# Reshaping a minibinder against a Paenibacillus thioesterase

Our starting design was a 94-residue minibinder that lay with its third helix across a thioesterase from Paenibacillus.

Target sequence: MKDGHTVDGYESLFAKAIGTFWGYTGCELVSMDDRMVVAALDVKAHHLNMFGIVHGGVYATLLDSAMGLAAMAARPEDMVVTSGLSVHFLTPVKRGRITAVAEIMLISGRTIMTKGTLTDEVGEACAAATATFRVLTGSTG

Starting design: SVARMSDEEFERFVEEVVEEAARRPSEGGGRFSIREALRIFRRRARRLRRGERIPRRLRRALARLRRPFIWQAFNGAERLTVSKAELAEILRRA

The predicted pose of the binder on its target:
């Protein structure tokens, strides 16, 4: 057995993402290219807070995940980690499918800035976010 | 430090990766695992590093090759395979 950082790069760490918090939350990857990621989640009862609306943590998870995937795509040799996440909750959601669109804002040295927007089934903005990711080098080389 | 590979160097690299991947046991119809393709790519690209990074053109190719693998991992697919032609196309889109 090898540690996860020398032979297979970071891809071995992704091999079972469905069995992690991503899958537990019910996130789905809808599309991905080198600049943009779209992820979605179908709201279930366990996503709701005590007031019957989607928990803020669910929004944050979907947005952080989509933005993080965009950052990973921009730095294919390296691991990236969230170093800052700011989420602004706009409109509550009770049911239906929510969709996060994430894209790169800028890359400067070892810092990647991203933005994300989360919408409901009719396209109404439910949350907006920015995030920063720190590039970790040397672990793959 | 090295910012650019020549077209000839890049094509040679692509051919070497594709040919090595094609020597793996077939999964039917001349298909092989994208995980194996990534492993081969990374091993060969590491030989061309100068300092901390592989050449930019290979970084772009690596990003393209990683997308289907990430897609598979995050959507719960057990395996994504590619043909020789598909792998070459993925790597050559720069």
């Amino acid at each position: 057995m090898k540690d996860g950082h020398t032979v297979d790069g970071y891809e071995s760490l992704f091999a079972k993402a469905i069995g992690t918090f991503w899958g537990y939350t019910g996130c789905e990857l809808v599309s991905m290219d080198d600049r943009m990621v779209v992820a979605a989640l179908d709201v279930k009862a366990h996503h709701l807070n005590m007031f019957g609306i989607v928990h803020g943590g669910v929004y944050a998870t979907l947005l952080d995940s989509a933005m993080g995937l965009a950052a990973m795509a921009a730095r294919p040799e390296d691991m990236v980690v969230t170093s800052g996440l700011s989420v602004h909750f706009l409109t509550p959601v009770k049911r239906g499918r929510i969709t996060a669109v994430a894209e790169i804002m800028l890359i400067s040295g070892r810092t990647i800035m991203t933005k994300g927007t989360l919408t409901d089934e009719v396209g109404e903005a439910c949350a907006a976010a920015t995030a920063t990711f720190r590039v970790l080098t040397g672990s793959t080389g | 430090s090295v910012a650019r590979m020549s077209d000839e160097e890049f094509e040679r690299f692509v051919e070497e990766v594709v040919e090595e991947a094609a020597r793996r046991p077939s999964e039917g119809g001349g298909r092989f695992s994208i995980r194996e393709a990534l492993r081969i790519f990374r091993r060969r690209a590491r030989r061309l590093r100068r300092g901390e990074r592989i050449p930019r053109r290979l970084r772009r190719a690596l990003a393209r090759l990683r997308r289907p693998f990430i897609w598979q991992a995050f959507n719960g697919a057990e395996r994504l395979t590619v043909s020789k032609a598909e792998l070459a196309e993925i790597l050559r889109r720069a």

Toward one end of that helix, binder I70, W71 and F74 covered a largely hydrophobic patch including target F14, W22, L29 and M32. Further back, binder L62, A63 and R66 leaned on the loop carrying target P76 and E77, while the second helix reached target E11. Every structure and binding effect here was computed and would need checking by experiment.

## R66E

With R66E in place, predicted binding was weaker than for the starting design, our first working design. Binder R66 had formed a salt bridge with target E11 and hydrogen bonds to the backbone of target M72 and P76. Glutamate could supply neither and probably repelled E11. No reliable pose emerged.

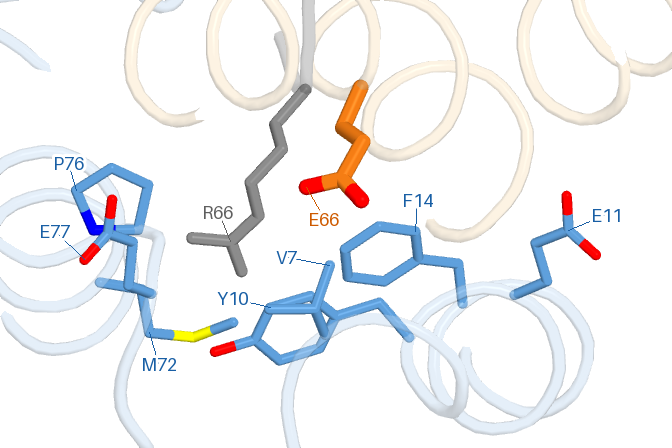
R66E is shown near target E11, M72 and P76, with the old side chain gray, the new one orange and target residues blue. Each close-up shows one of several predicted models, with close polar atoms joined by dashes; the text counts only contacts that most of the models share.

## I54Q + I70Q + A73P

With I54Q + I70Q + A73P, predicted affinity fell. Binder I54 had touched target E77, I70 had covered target F14 and M32, and binder A73 had also met F14. The candidate's placement was uncertain; lost hydrophobic surface or a proline-distorted helix could have been responsible.

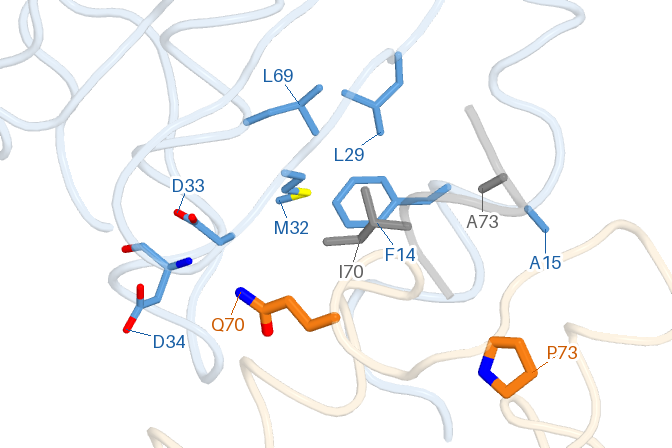
I70Q and A73P are overlaid on the earlier pose, near target F14, L29 and M32.

## R66K

R66K gave a predicted loss of affinity, again without a dependable pose. Lysine kept the positive charge, so charge alone seemed insufficient. Arginine's broad guanidinium group was probably better at engaging target E11 and the loop backbone together.

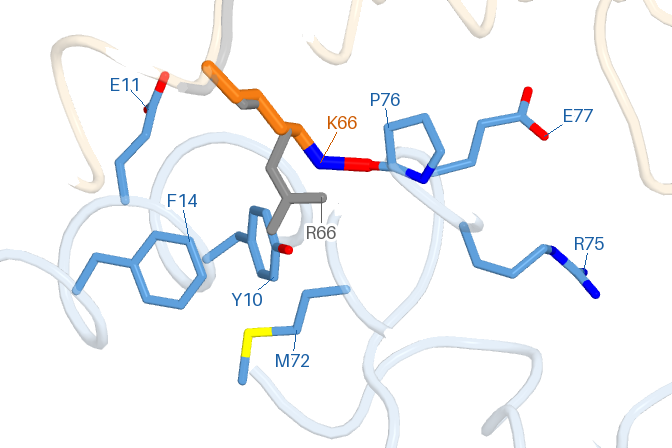
R66K is shown among target E11, M72 and P76.

## A63G + R67E + I70R

Set against the working design, A63G + R67E + I70R was inferior in modelled binding. Binder A63 had rested on target P76, and R67 on target M32 and D33. The replacements removed a methyl group, put an acid near D33 and brought charge to the hydrophobic patch. Without a trustworthy pose, we could not separate their effects.

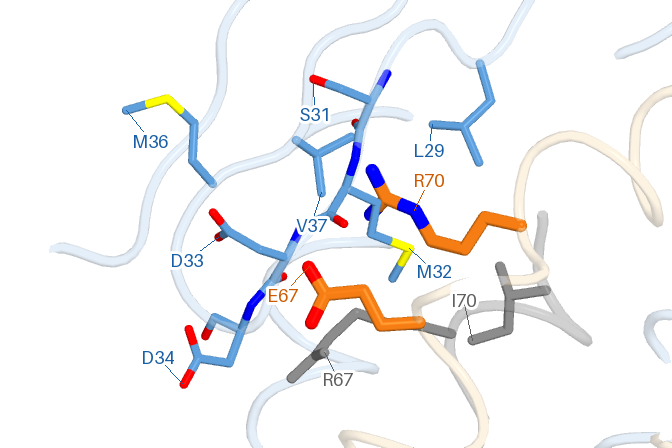
I70R and R67E are overlaid on the earlier pose, near target L29, M32 and D33.

## L38E

L38E was predicted to be detrimental to binding. Binder L38 had lain against target E11, so glutamate presumably exchanged a snug contact for repulsion, although the new arrangement was unresolved.

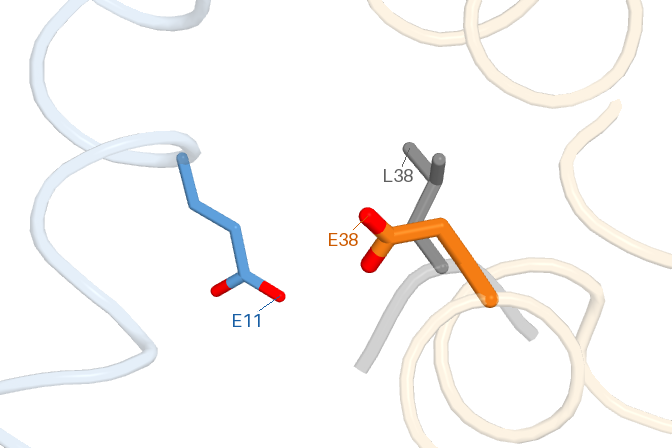
L38E is shown beside target E11.

## R49M + R67L

With R49M + R67L in place, computed binding was weaker. Binder R49 had no consistent partner, whereas R67 had lain along target M32 and D33. Both replacements removed positive charge, but with no convincing pose the cause stayed open.

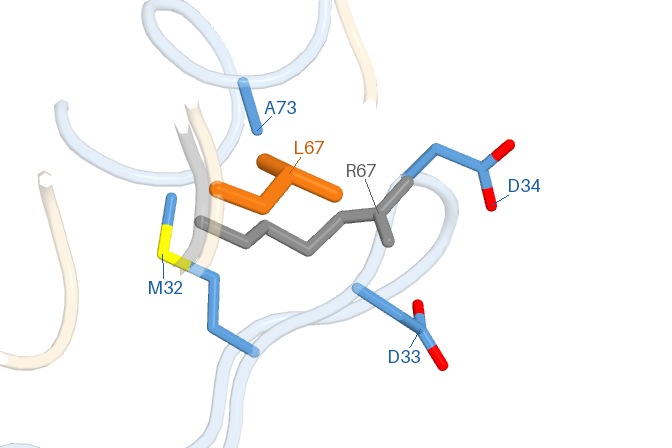
R67L is shown near target M32, D33 and D34.

## G76I

With G76I, expected affinity dropped, and the binder could not be placed reliably. Binder G76, in a loop just past the third helix, had only grazed target I18. A branched side chain may have crowded that spot or restricted the turn.

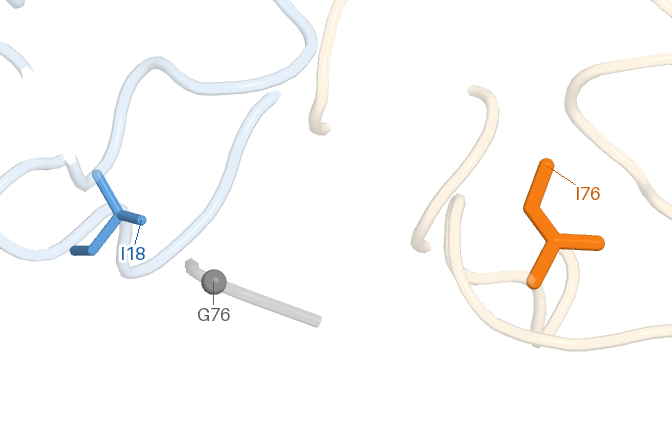
G76I is overlaid on the earlier pose beside target I18.

## R35E

R35E brought a predicted gain in affinity and became the working design. Binder R35, in the second helix, had brushed target E11, S12 and A15; glutamate brushed only the first two. That hardly explained the gain, particularly beside an acid. The benefit may have been indirect, since binder R46 acquired a salt bridge with target D8 and R53 settled against target R75.

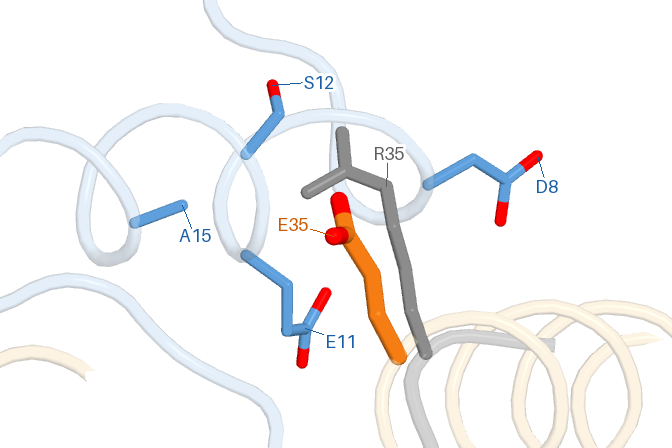
R35E is shown near target D8, E11, S12 and A15.

## L58P

Compared with the working design, L58P proved superior in predicted binding, and we kept it. Neither residue at this position, early in the third helix, held a target contact. Proline may have adjusted how the helix sat: binder R49 gained a salt bridge to target D78, and binder A73 a backbone hydrogen bond to target I18, although the R46 bridge disappeared.

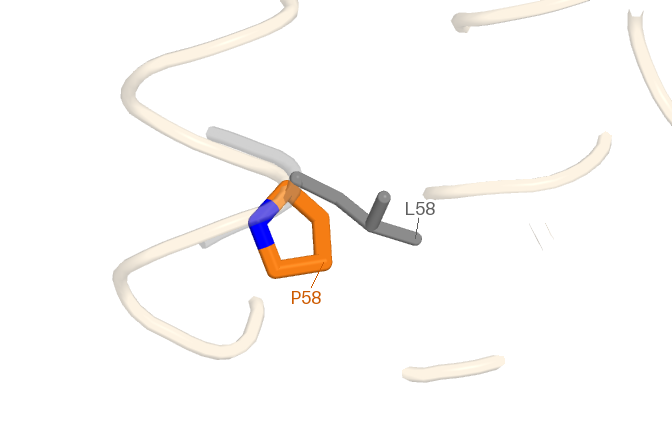
L58P is shown with no target residue close enough to draw.

## E8R + P68H + W71F

E8R + P68H + W71F was predicted to benefit binding, and all three were carried forward. Binder positions 8 and 68 made no lasting target contact, and F71 covered target L29 and V30 as tryptophan had. Elsewhere, binder R66 gained a hydrogen bond to the backbone of target D78, while R49 and R53 lost salt bridges. Removing a proline might have steadied the helix, but no single replacement could be credited.

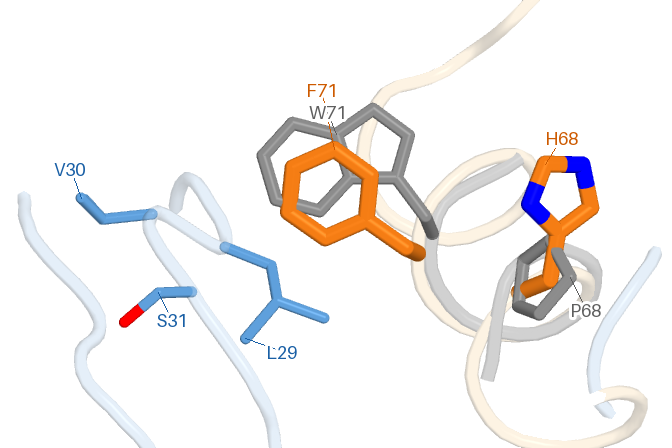
W71F and P68H are shown with target L29, V30 and S31.

## R49L + R67Q + F69K

With R49L + R67Q + F69K in place, predicted binding was far weaker, and no credible pose remained. Binder R49 had lacked a regular partner, but R67 had spanned target M32 through D34, and F69 had covered target E11, F14 and A15. Exchanging that ring for a charged chain was one plausible cause.

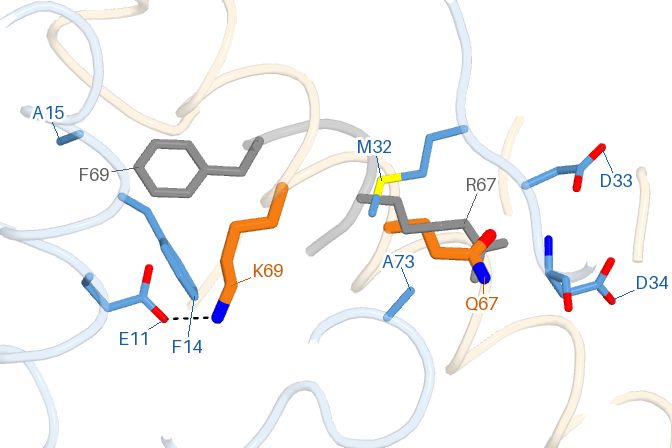
R67Q and F69K are shown near target E11, F14, A15 and M32 through D34.

## F41V

With F41V, computed affinity stayed about where it was, so the working design stood. Neither side chain at this second-helix position engaged the target. Binder R42 and R66 gained salt bridges but lost other contacts, perhaps an even trade.

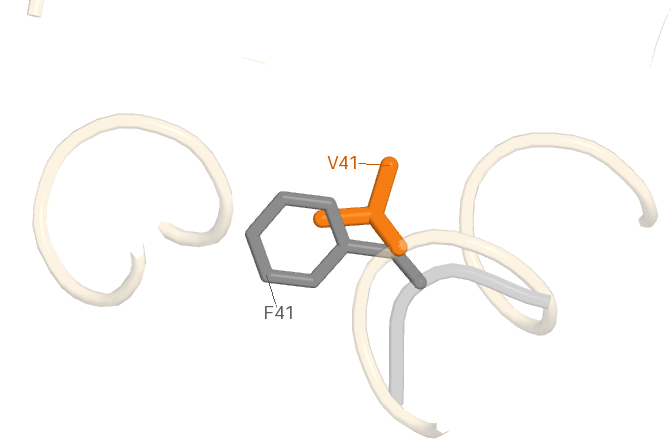
F41V is shown with no target residue within drawing range.

## I54D + V82F

I54D + V82F meant a predicted loss of affinity. Binder I54 had rested against target E77, and aspartate gave up that contact. Position 82 stayed clear of the target with either residue, while binder R42 lost its hydrogen bond to the backbone of target P76.

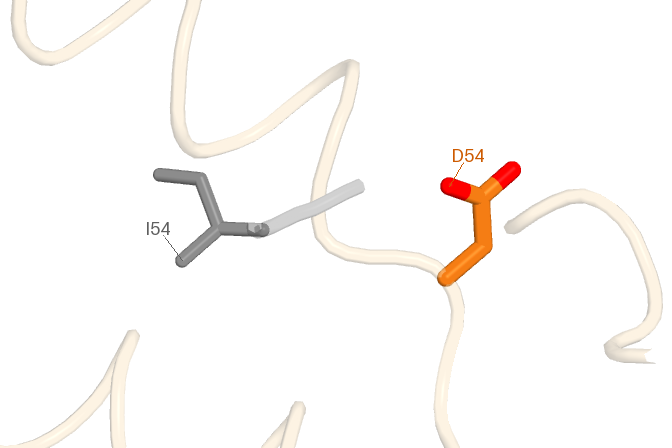
I54D is shown with the old binder laid onto the new pose and no target residue close enough to draw.

## R49Q + R67N + F69M

Against the working design, R49Q + R67N + F69M came out inferior in modelled binding. Binder position 49 remained without a partner. N67 reached target M32 but no longer D33 or D34, and M69 kept target E11 and F14 but lost A15. The reduced coverage probably contributed.

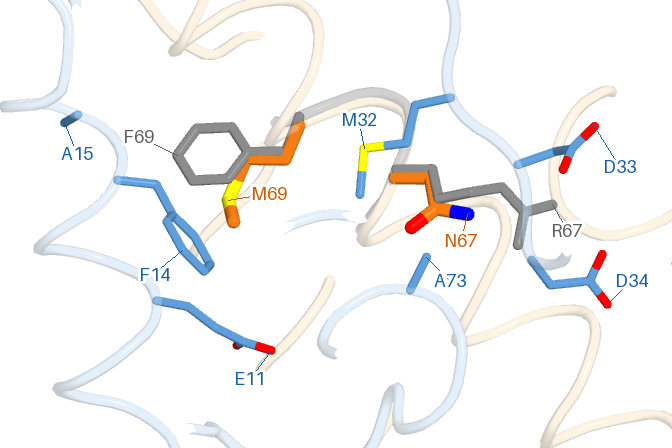
R67N and F69M are shown near target E11, F14, A15 and M32 through D34.

## R59E + R67M

R59E + R67M was expected to help binding, and the pair joined the working design. Binder M67 kept arginine's contacts with target M32, D33 and D34 and added target A73. Binder R59 had only skimmed the target loop; E59 packed against target P76, despite the like charge of nearby E77. Closer packing may have paid for that repulsion, though neither replacement was tested alone.

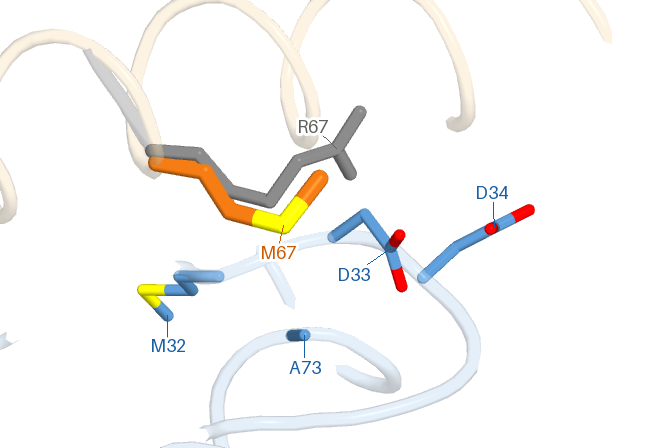
R67M is shown against target M32, D33, D34 and A73.

## I54D

With I54D alone in place, predicted binding was weaker than for the working design. The contact with target E77 vanished again, and binder E59 left target P76, although binder R42 gained a salt bridge to E77. A short acid seemed a poor substitute for isoleucine beside this acidic loop.

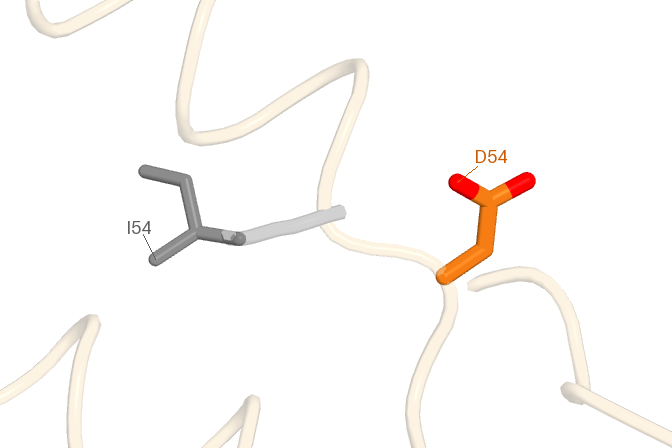
I54D is shown with the old binder superposed on the new pose and no target residue in drawing range.

## The final design

The best design carried E8R + R35E + L58P + R59E + R67M + P68H + W71F. Its predicted binding was far better than the start's, with a confidently modelled interface.

Final design: SVARMSDREFERFVEEVVEEAARRPSEGGGRFSIEEALRIFRRRARRLRRGERIPRRPERALARLRMHFIFQAFNGAERLTVSKAELAEILRRA

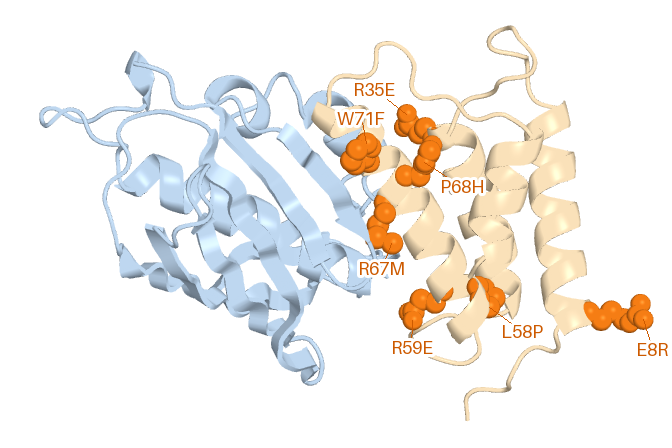
The final complex is shown with the target pale blue, the binder pale orange and side chains differing from the start as orange spheres.

## What this target wanted

The predictions favored hydrophobic side chains at binder positions 69, 70, 71 and 74, covering the patch around target F14, L29 and M32. F74 reached target W22 and L69, though it was never varied. Methionine fitted binder position 67, but candidates with leucine, glutamine, asparagine or glutamate there fared worse, always alongside other replacements.

Around target E11 and the P76 loop, the models preferred arginine at binder position 66, leucine at 38 and isoleucine at 54, with binder R42 bridging to E11. They also retained E35 and P58, whose benefits appeared indirect.

They argued against acids at binder positions 38, 54 and 66, lysine at 66, isoleucine in place of G76 and, less certainly, polar or charged residues at 69 and 70.